# Antibody mutations at an interface with sigma-70

The target is RNA polymerase factor sigma-70 from Bacilli, possibly a single domain of it.

Target sequence: MKCNAKNFIRRLQNQKEDALEYVIEHYSGFVHAIAFKVLADISKDAVEDCVNDVFLAVWQNAQHFKGEPIDFKKWMGMLTKYKAIDVFRKLEKQQAREHNDKELAQKPDLGDVQEELVKKEQRNELLLAISHLESIDRDIFMMKYYLHLSTMEIAEALHLSKAAVENRLYRGKKKLAKTVQLKEALT

Starting antibody Fv, numbered sequentially along its heavy (H:) and light (L:) chains: VH: QVQLKESGPGLVAPSQSLSITCTVSGFSLSDYNVHWVRQPPGKGLEWLGIINDFGFTTYDSALMSRLSISKDNSKSQVFLKMNSLQSTDTAMYYCASGESGSEYSMHYWGQGTLVTVSA VL: DVLMTQTPLSLPVSLGDQASISCRSSQIFSKRLLYQLFEWYLQKPGQSPKLLIYKLSNRASGVPDRFSGSGSGTDFTLKISGVEAEDLGVYYCFQTMQKPATFGGGTQLEIK

Computed backbone of the complex, before any changes:
């Protein structure tokens, strides 16, 4: 039988191209809306590149996904936010270099992006799992994966060594990895 | 500055096991994927496998029964282990990594370490 | 597994010539998006490989404009306009469109 709502995840995990087409057809609006919210003010051209990168990441990592179709949509949303925020920070850094000749760059949305992620991700299984970590680990994960701070920046903010932050990220990823859907969402 | 450096045994007897360590600097292993690639003398490149930032691994199909990749983020080290060595496993072994957000691109390479499997 | 067949195996050129290297996959890829999982690497004598082209046609940092990549379906091409001495070495295509990732067999670019 051809790719459909009941088999597309299994077919995607088996690297069947009709499943990739199915995913693009049924999830493009969702992925695009998230990417647009994060990126449109800094670069509308970056939105389409981000959307494409999300579908490529899904294609390359689907074998690690476990769960039902509703969990797949949550996973797609999380991947899209990670990619979009990563692209935003890269573009902000590039534009800051271009504008430093005149003035410091204005950050268009970092506060808004953080607020949006928290509000939209309240039902997200990753955020829920992170919320159950000890507070220091929760802060490290939020800073790392939603604010995209480096481990050095996190260490400075939390008054920890860089090694302590890295070790806590490693152990925390293993704890979250025991929840299969969250483990695959973090790839 | 991103750097990777492989360290291996040099000479190994057939049927024994290979252990190679890739030591990285200039980035955190919790943020980057690391590949292993080998090159037999006078031959082309062979992709062996990858370990991602969360520790998930994917291997070459023909080698997966003999091959294991692991890492220790706190030591900035990635490990390649291969069992049941044969003379055809003689090769230069490389570790390589991608920039943040690049899943399978290999932007940075180690210098390689030669492993010779000989009686 | 996807086999990537490179041609030619050896490509002798004069400095300043245009060079063209082909890579053909054993499996047809119909979705255009997947071509962005195709790359080219250069290995100069005595050196480690280096990324040359990623996402089918994007030049890696420091790679000059004379390198361009393209392709679709089963056929992928690297072109070098105005070959220079620093371009000599072995070129490898690399795909991650289907697991496991695979390299092509290599093309040696050398001076006539």
């Amino acid at each position: 039988m051809k790719c459909n709502a009941k088999n597309f995840i299994r077919r995607l995990q088996n690297q069947k191209e009709d499943a990739l087409e199915y995913v693009i057809e049924h999830y493009s609006g969702f992925v695009h809306a998230i990417a647009f919210k994060v990126l449109a003010d800094i670069s509308k051209d970056a939105v389409e590149d981000c959307v494409n990168d999300v579908f490529l990441a899904v294609w390359q990592n689907a074998q690690h996904f476990k769960g039902e179709p509703i969990d797949f949509k949550k996973w797609m949303g999380m991947l899209t936010k990670y990619k979009a925020i990563d692209v935003f920070r890269k573009l902000e850094k590039q534009q800051a270099r271009e504008h430093n000749d005149k003035e410091l760059a204005q950050k268009p949305d970092l506060g808004d992006v953080q607020e949006e992620l928290v509000k939209k991700e309240q039902r997200n299984e990753l955020l829920l799992a992170i919320s159950h970590l000890e507070s220091i680990d929760r802060d490290i994960f939020m800073m790392k994966y939603y604010l995209h701070l480096s481990t050095m920046e996190i260490a400075e903010a939390l008054h920890l060594s860089k090694a302590a932050v890295e070790n806590r990220l490693y152990r925390g990823k293993k704890k979250l990895a025991k929840t299969v859907q969250l483990k695959e969402a973090l790839t | 500055q991103v750097q990777l450096k492989e360290s291996g045994p040099g000479l190994v007897a057939p049927s024994q096991s290979l252990s190679i360590t890739c030591t990285v600097s200039g980035f955190s292993l919790s943020d980057y994927n690391v590949h292993w690639v080998r090159q037999p003398p006078g031959k082309g490149l062979e992709w062996l496998g990858i370990i991602n930032d969360f520790g998930f691994t994917t291997y070459d199909s023909a080698l997966m029964s003999r091959l294991s990749i692991s890492k220790d983020n706190s030591k900035s080290q990635v490990f390649l282990k291969m069992n049941s060595l044969q003379s055809t496993d003689t090769a230069m072994y490389y570790c390589a990594s991608g920039e943040s957000g690049s899943e399978y691109s290999m932007h940075y390479w180690g210098q390689g370490t030669l492993v010779t499997v000989s009686a | 597994d996807v086999l990537m067949t490179q041609t030619p195996l050896s490509l002798p050129v004069s400095l300043g010539d245009q060079a063209s290297i082909s890579c053909r996959s054993s499996q047809i890829f119909s979705k255009r998006l997947l071509y962005q999982l195709f790359e080219w690497y250069l290995q100069k004598p005595g050196q480690s490989p280096k990324l040359l082209i990623y996402k089918l046609s994007n030049r890696a940092s420091g790679v000059p404009d004379r390198f361009s990549g393209s392709g679709s379906g089963t056929d992928f091409t690297l072109k070098i306009s105005g070959v220079e001495a620093e371009d000599l070495g072995v070129y490898y295509c690399f795909q991650t469109m289907q697991k496991p990732a695979t390299f092509g067999g290599g093309t040696q670019l050398e001076i006539k």

All structures and binding outcomes described here come from computation rather than measurement.

## Step 1: H:S28K and L:L33S

H:S28K with L:L33S greatly reduces predicted binding. L:Leu33 rests against Asn52 and Leu56 of the target, whose residues carry no prefix, whereas serine only grazes Leu20, Ile24 and Leu56. H:Lys28 brushes His132 to Glu134, where serine had no stable partner. Lost hydrophobic packing is a plausible cause, though neither mutation is tested alone. The starting design remains the parent, the best design so far.

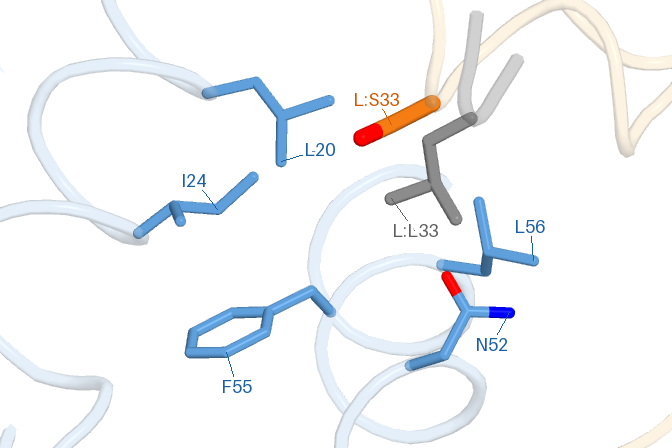
L:L33S near Leu20, Asn52 and Leu56, with the old side chain gray, the new one orange and target residues blue. Each close-up shows one of several predicted models, with close polar atoms joined by dashes; only those that persist from model to model count as bonds in the text.

## Step 2: L:K31Q

The predicted effect of L:K31Q is positive. Lysine lies along Glu17 and forms a salt bridge with Glu21. Glutamine keeps the backbone hydrogen bond to Glu17 but settles against Leu20, and neighbouring L:Ser30 loses a hydrogen bond to Glu17. A neutral side chain beside the leucine apparently outweighs an ion pair that may be exposed to water. This variant becomes the parent.

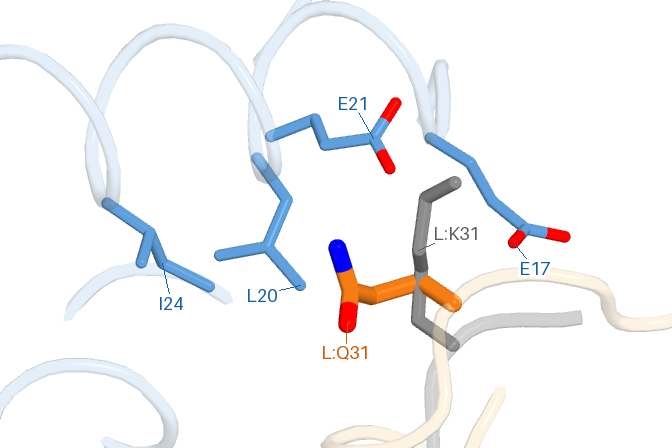
L:K31Q beside Glu17, Leu20 and Glu21.

## Step 3: L:Q36L and L:K99N

With L:Q36L and L:K99N, predicted binding falls sharply. In the parent, L:Gln36 touches Leu56, while L:Lys99 hydrogen-bonds to Gln15, Gln63 and the Gln60 backbone. Asparagine may be too short to span these partners, but the variant cannot be placed reliably, so its contacts are unknown. Both mutations are dropped.

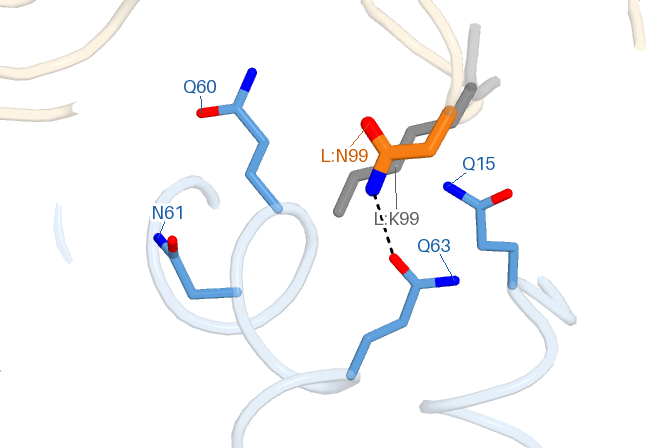
L:K99N with Gln15, Gln60 and Gln63.

## Step 4: H:Y104Q and L:Q36Y

Combining H:Y104Q and L:Q36Y has a strongly negative predicted effect. The original residues lean on Gln60 and Leu56 respectively, one helical turn apart, and neither replacement finds a lasting partner. The antibody shifts, and L:Gln98 loses its hydrogen bond to the Gln15 backbone. The pair is discarded.

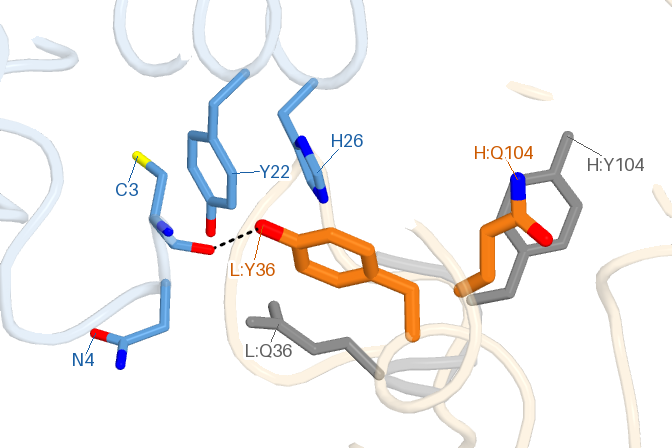
L:Q36Y and H:Y104Q near Cys3, Asn4, Tyr22 and His26, with the old binder laid onto the new pose.

## Step 5: H:D31Y, H:G101Y and L:L34H

H:D31Y, H:G101Y and L:L34H together leave predicted binding much reduced. Tyrosine cannot reproduce the salt bridges from H:Asp31 to Arg89 and Arg138, and histidine is more polar than L:Leu34, which nestles among Glu17, Leu20 and Trp59. H:Gly101 has no regular contact to lose. Without a dependable model of the complex, these remain possible causes only. The parent stands.

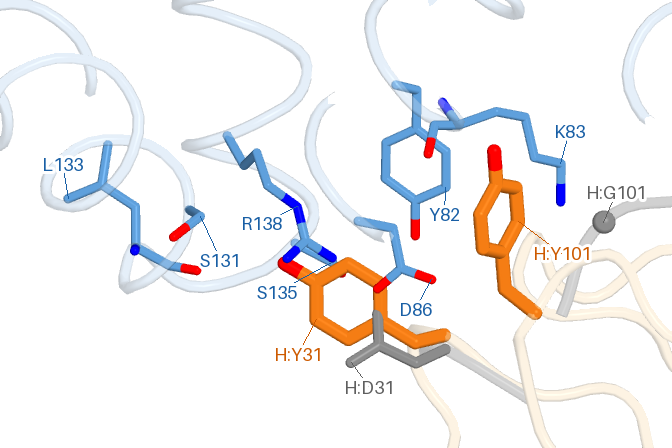
H:D31Y and H:G101Y near Tyr82, Lys83, Asp86 and Arg138, with the variant laid onto the parent's pose.

## Step 6: H:D31S, H:S100D and L:Q98R

For H:D31S, H:S100D and L:Q98R, the predicted effect is large and negative. Serine removes the charge facing Arg89 and Arg138, aspartate adds one near Lys83 and Asp86, and arginine replaces a glutamine bonded to the Gln15 backbone. The variant's placement is too uncertain to show which matters, and none is kept.

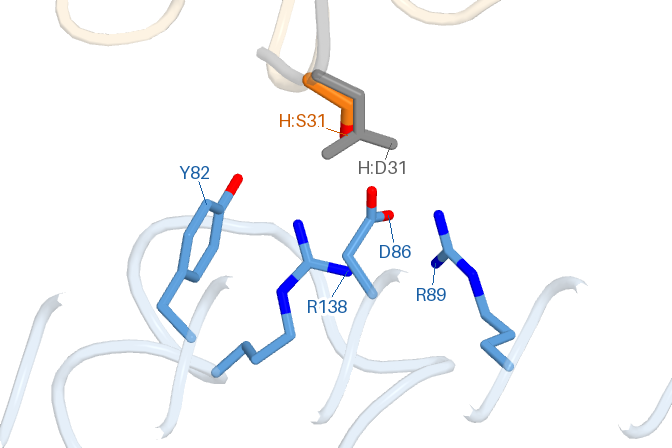
H:D31S near Asp86, Arg89 and Arg138, with the variant laid onto the parent's pose.

## Step 7: H:N52Q, H:D53V and H:E103D

Predicted binding improves with H:N52Q, H:D53V and H:E103D. H:Gln52 preserves the hydrogen bond to Asn61, and H:Val53, like the aspartate before it, only skims Tyr82. H:Asp103 forms a salt bridge with Lys83, where glutamate had no consistent partner, and H:Ser100 gains contact with Lys90. The new ion pair may contribute, but its share cannot be separated. All three enter the parent.

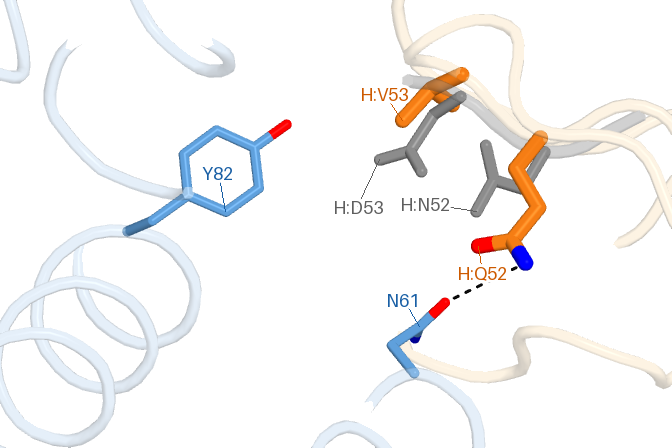
H:N52Q and H:D53V beside Asn61 and Tyr82, with the old binder laid onto the new pose.

## Step 8: H:S100G and L:Q36L

Pairing H:S100G with L:Q36L reduces predicted binding substantially. Glycine lacks the hydroxyl with which H:Ser100 can bond to Asp86 and scarcely reaches Lys90, while L:Leu36 leaves Leu56. The antibody moves, gaining some contacts but breaking the salt bridges from H:Asp31 to Arg138 and from H:Asp103 to Lys83. The parent is retained.

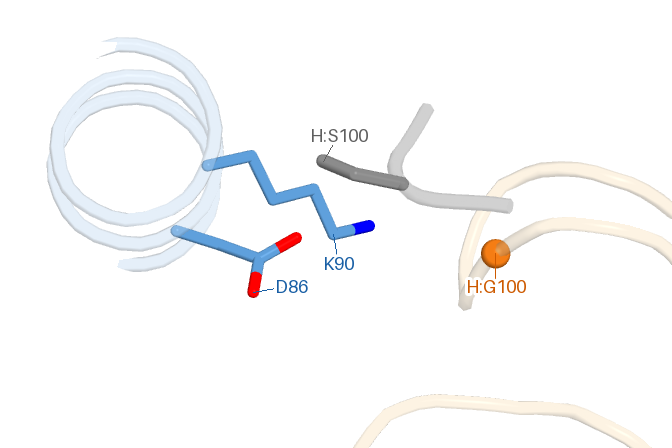
H:S100G beside Asp86 and Lys90.

## Step 9: L:K99R

L:K99R leaves predicted binding essentially unchanged. Arginine keeps the hydrogen bonds to Gln15 and Gln63 and trades the backbone of Gln60 for that of Gln13. Either long hydrogen-bond donor seems to suit this glutamine-rich patch. Lysine stays.

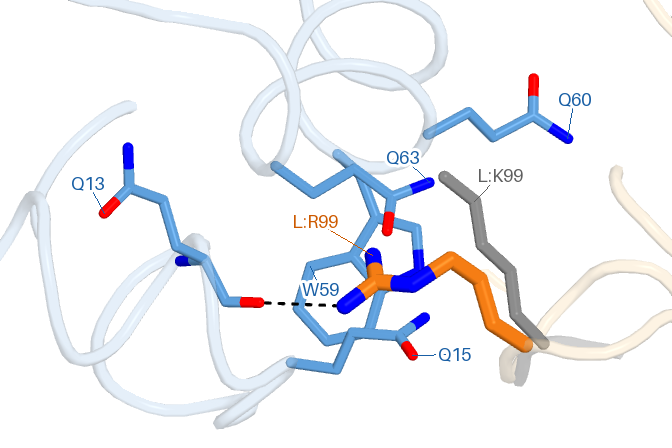
L:K99R among Gln13, Gln15, Gln60 and Gln63.

## Step 10: H:Q52I, H:F56Y and L:L37W

The predicted effect of H:Q52I, H:F56Y and L:L37W is markedly negative. Isoleucine cannot maintain a side-chain hydrogen bond to Asn61. H:Tyr56 still meets His64, and L:Trp37 reaches Gln60 as well as Leu56. The pose changes, separating H:Asp103 from Lys83 and L:Gln31 from Leu20, perhaps through the lost bond or the added bulk. All three are set aside.

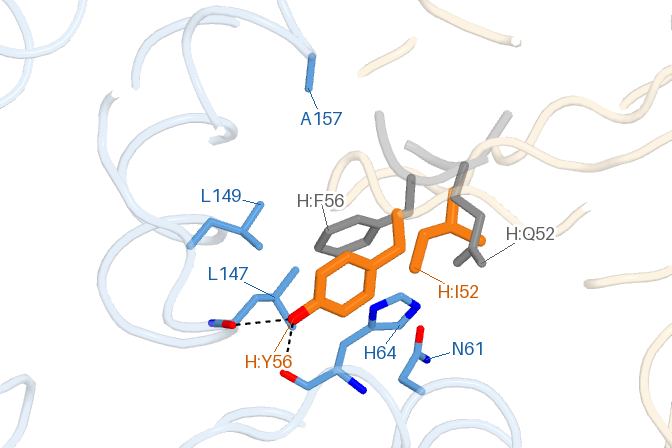
H:F56Y and H:Q52I near Asn61, His64 and Leu149.

## Step 11: L:Q98K

With L:Q98K, the predicted effect is neutral. Lysine still lies against Gln15 but lacks glutamine's hydrogen bond to it, suggesting that this bond contributes little. The parent keeps glutamine.

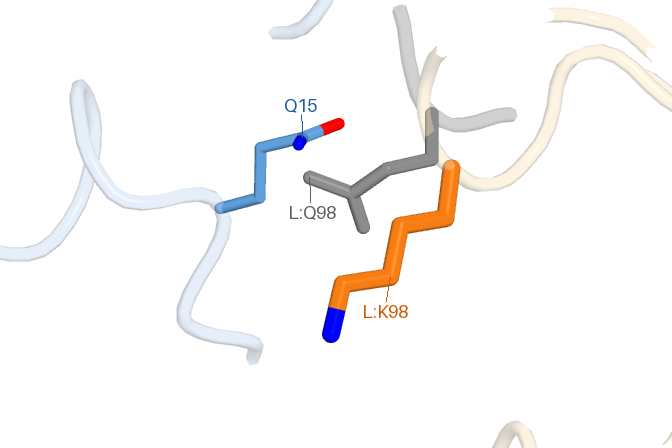
L:Q98K beside Gln15.

## Step 12: H:F56W and L:F29S

H:F56W and L:F29S make no appreciable difference to predicted binding. The larger indole extends from His64 to Asn61, Trp75 and Leu79, and L:Ser29 hydrogen-bonds to Glu17, which phenylalanine hardly reached. Meanwhile H:Ser100 leaves Lys90 and L:Gln36 leaves Leu56, so gains and losses may cancel. Neither mutation is adopted here.

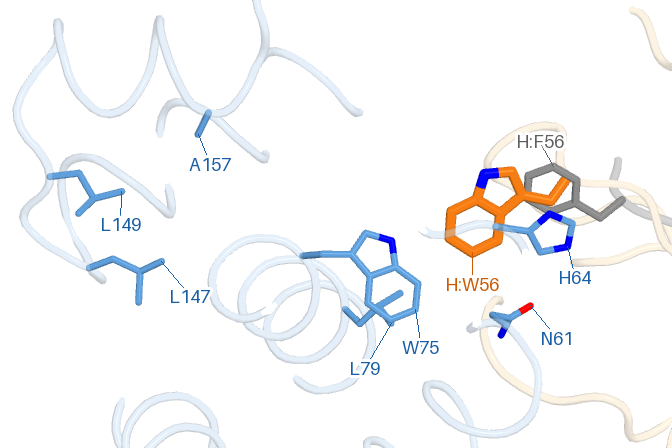
H:F56W near Asn61, His64, Trp75 and Leu79.

## Step 13: H:S100E, L:M97R and L:K99L

Introducing H:S100E, L:M97R and L:K99L reduces predicted binding. L:Arg97 keeps the backbone bond to Trp59 and adds a salt bridge with Glu17. However, H:Glu100 abandons Asp86 and Lys90, and L:Leu99 touches Gln60 without any of lysine's hydrogen bonds. L:Lys55 also loses its salt bridge with Asp53. These losses seem to exceed the gain, and the parent stands.

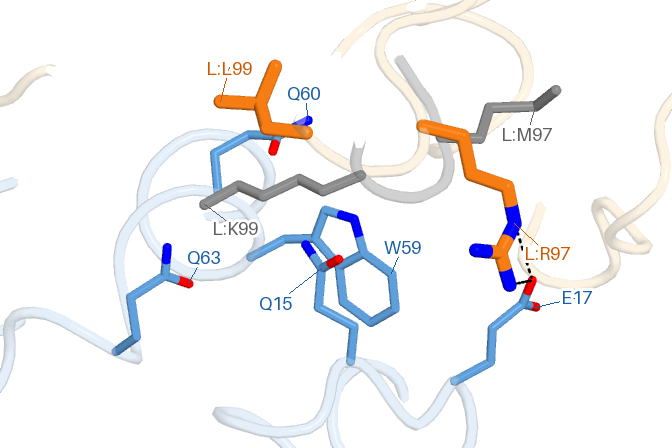
L:K99L and L:M97R near Gln15, Glu17, Trp59, Gln60 and Gln63.

## Step 14: H:F56W and L:T96L

When H:F56W is combined with L:T96L, the predicted effect is positive. Tryptophan adds Asn61 and Leu149 to the His64 contact. L:Leu96 presses against Gln60 and bonds to it through its own backbone, where threonine made only glancing contact. Further away, H:Ser30 bonds to Arg138 and framework H:Lys71 to the His159 backbone. Since tryptophan brought no net gain in step 12, the leucine or the pairing may be responsible. Both are carried forward.

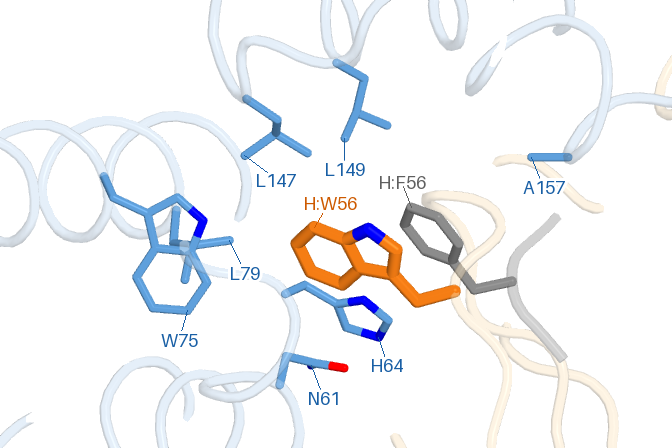
H:F56W near Asn61, His64 and Leu149.

## Step 15: H:D31S, H:W56F and L:Q36L

Predicted binding is heavily reduced by H:D31S, H:W56F and L:Q36L. H:Ser31 offers one hydrogen bond to Arg138 in place of salt bridges to both arginines. H:Phe56 reaches only His64, and framework bonds to Asp139 and His159 disappear. L:Leu36 still touches Leu56, so its contacts do not explain why this mutation repeatedly accompanies losses. The parent is kept.

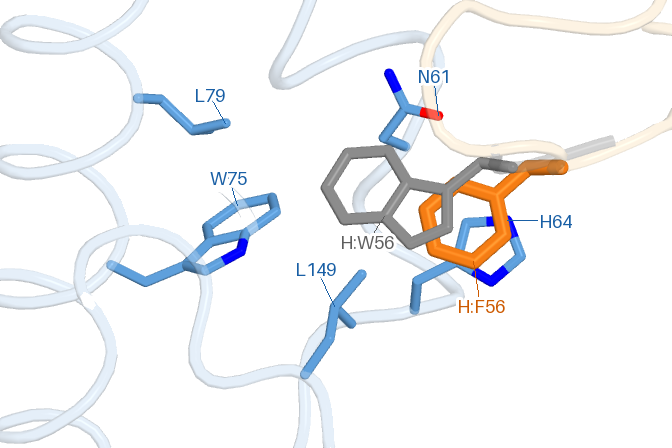
H:W56F near Asn61, His64 and Leu149.

## Step 16: H:F54M

After H:F54M, predicted binding is about the same. Methionine stays on Tyr82 but exchanges Met143 and Leu147 for Met78 and Leu79, while H:Ser30 loses its contacts with Tyr82, Ser135 and Arg138. This hydrophobic patch appears to accept either side chain. Phenylalanine remains.

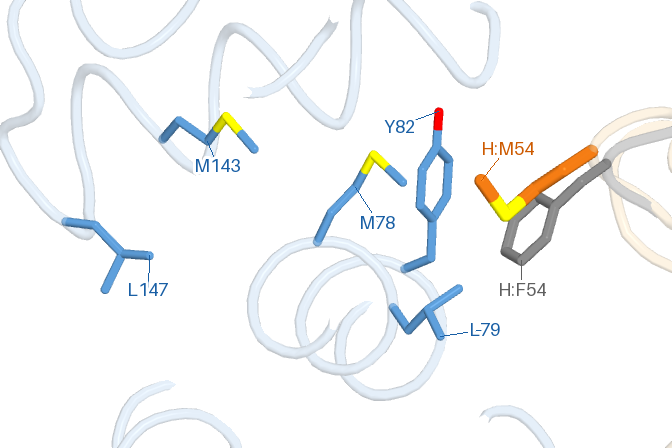
H:F54M among Met78, Leu79, Tyr82, Met143 and Leu147.

## The resulting design

The best design is that of step 14, carrying H:N52Q, H:D53V, H:F56W, H:E103D, L:K31Q and L:T96L. Its predicted binding is greatly improved over the start, and its interface is modelled with confidence.

Final sequence: VH: QVQLKESGPGLVAPSQSLSITCTVSGFSLSDYNVHWVRQPPGKGLEWLGIIQVFGWTTYDSALMSRLSISKDNSKSQVFLKMNSLQSTDTAMYYCASGESGSDYSMHYWGQGTLVTVSA VL: DVLMTQTPLSLPVSLGDQASISCRSSQIFSQRLLYQLFEWYLQKPGQSPKLLIYKLSNRASGVPDRFSGSGSGTDFTLKISGVEAEDLGVYYCFQLMQKPATFGGGTQLEIK

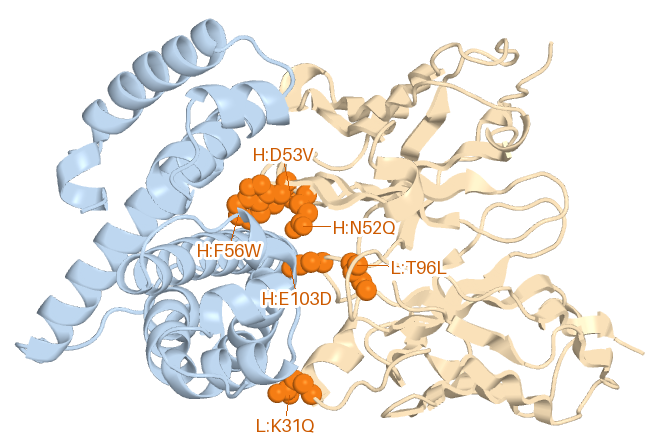
The final complex, with the target pale blue, the binder pale orange and side chains that differ from the start as orange spheres.

## What the predictions favor

On the light chain, the predictions favor leucines at L:33, L:34 and L:37 over the surface formed by Leu20, Phe55, Leu56 and Trp59. They prefer glutamine to lysine at L:31, and support leucine at L:96 against Gln60, at least alongside H:Trp56. L:99 suits a long donor, lysine or arginine, near Gln15 and Gln63.

On the heavy chain, they favor aspartates at H:31, facing Arg89 and Arg138, and at H:103, facing Lys83. An amide at H:52 serves Asn61, while serine at H:100 and tyrosine at H:104 are best retained. Large, mostly nonpolar side chains fit at H:54, against Tyr82, and H:56, against His64.

Changes to avoid include replacing L:Gln36 with leucine or tyrosine, neutralizing H:Asp31, putting an acid or glycine at H:100, making L:33 or L:34 polar, and shortening L:99. Each appears only alongside other mutations, so these cautions are inferences. Extra contacts alone do not ensure better predicted binding, particularly when the antibody shifts and existing ones break.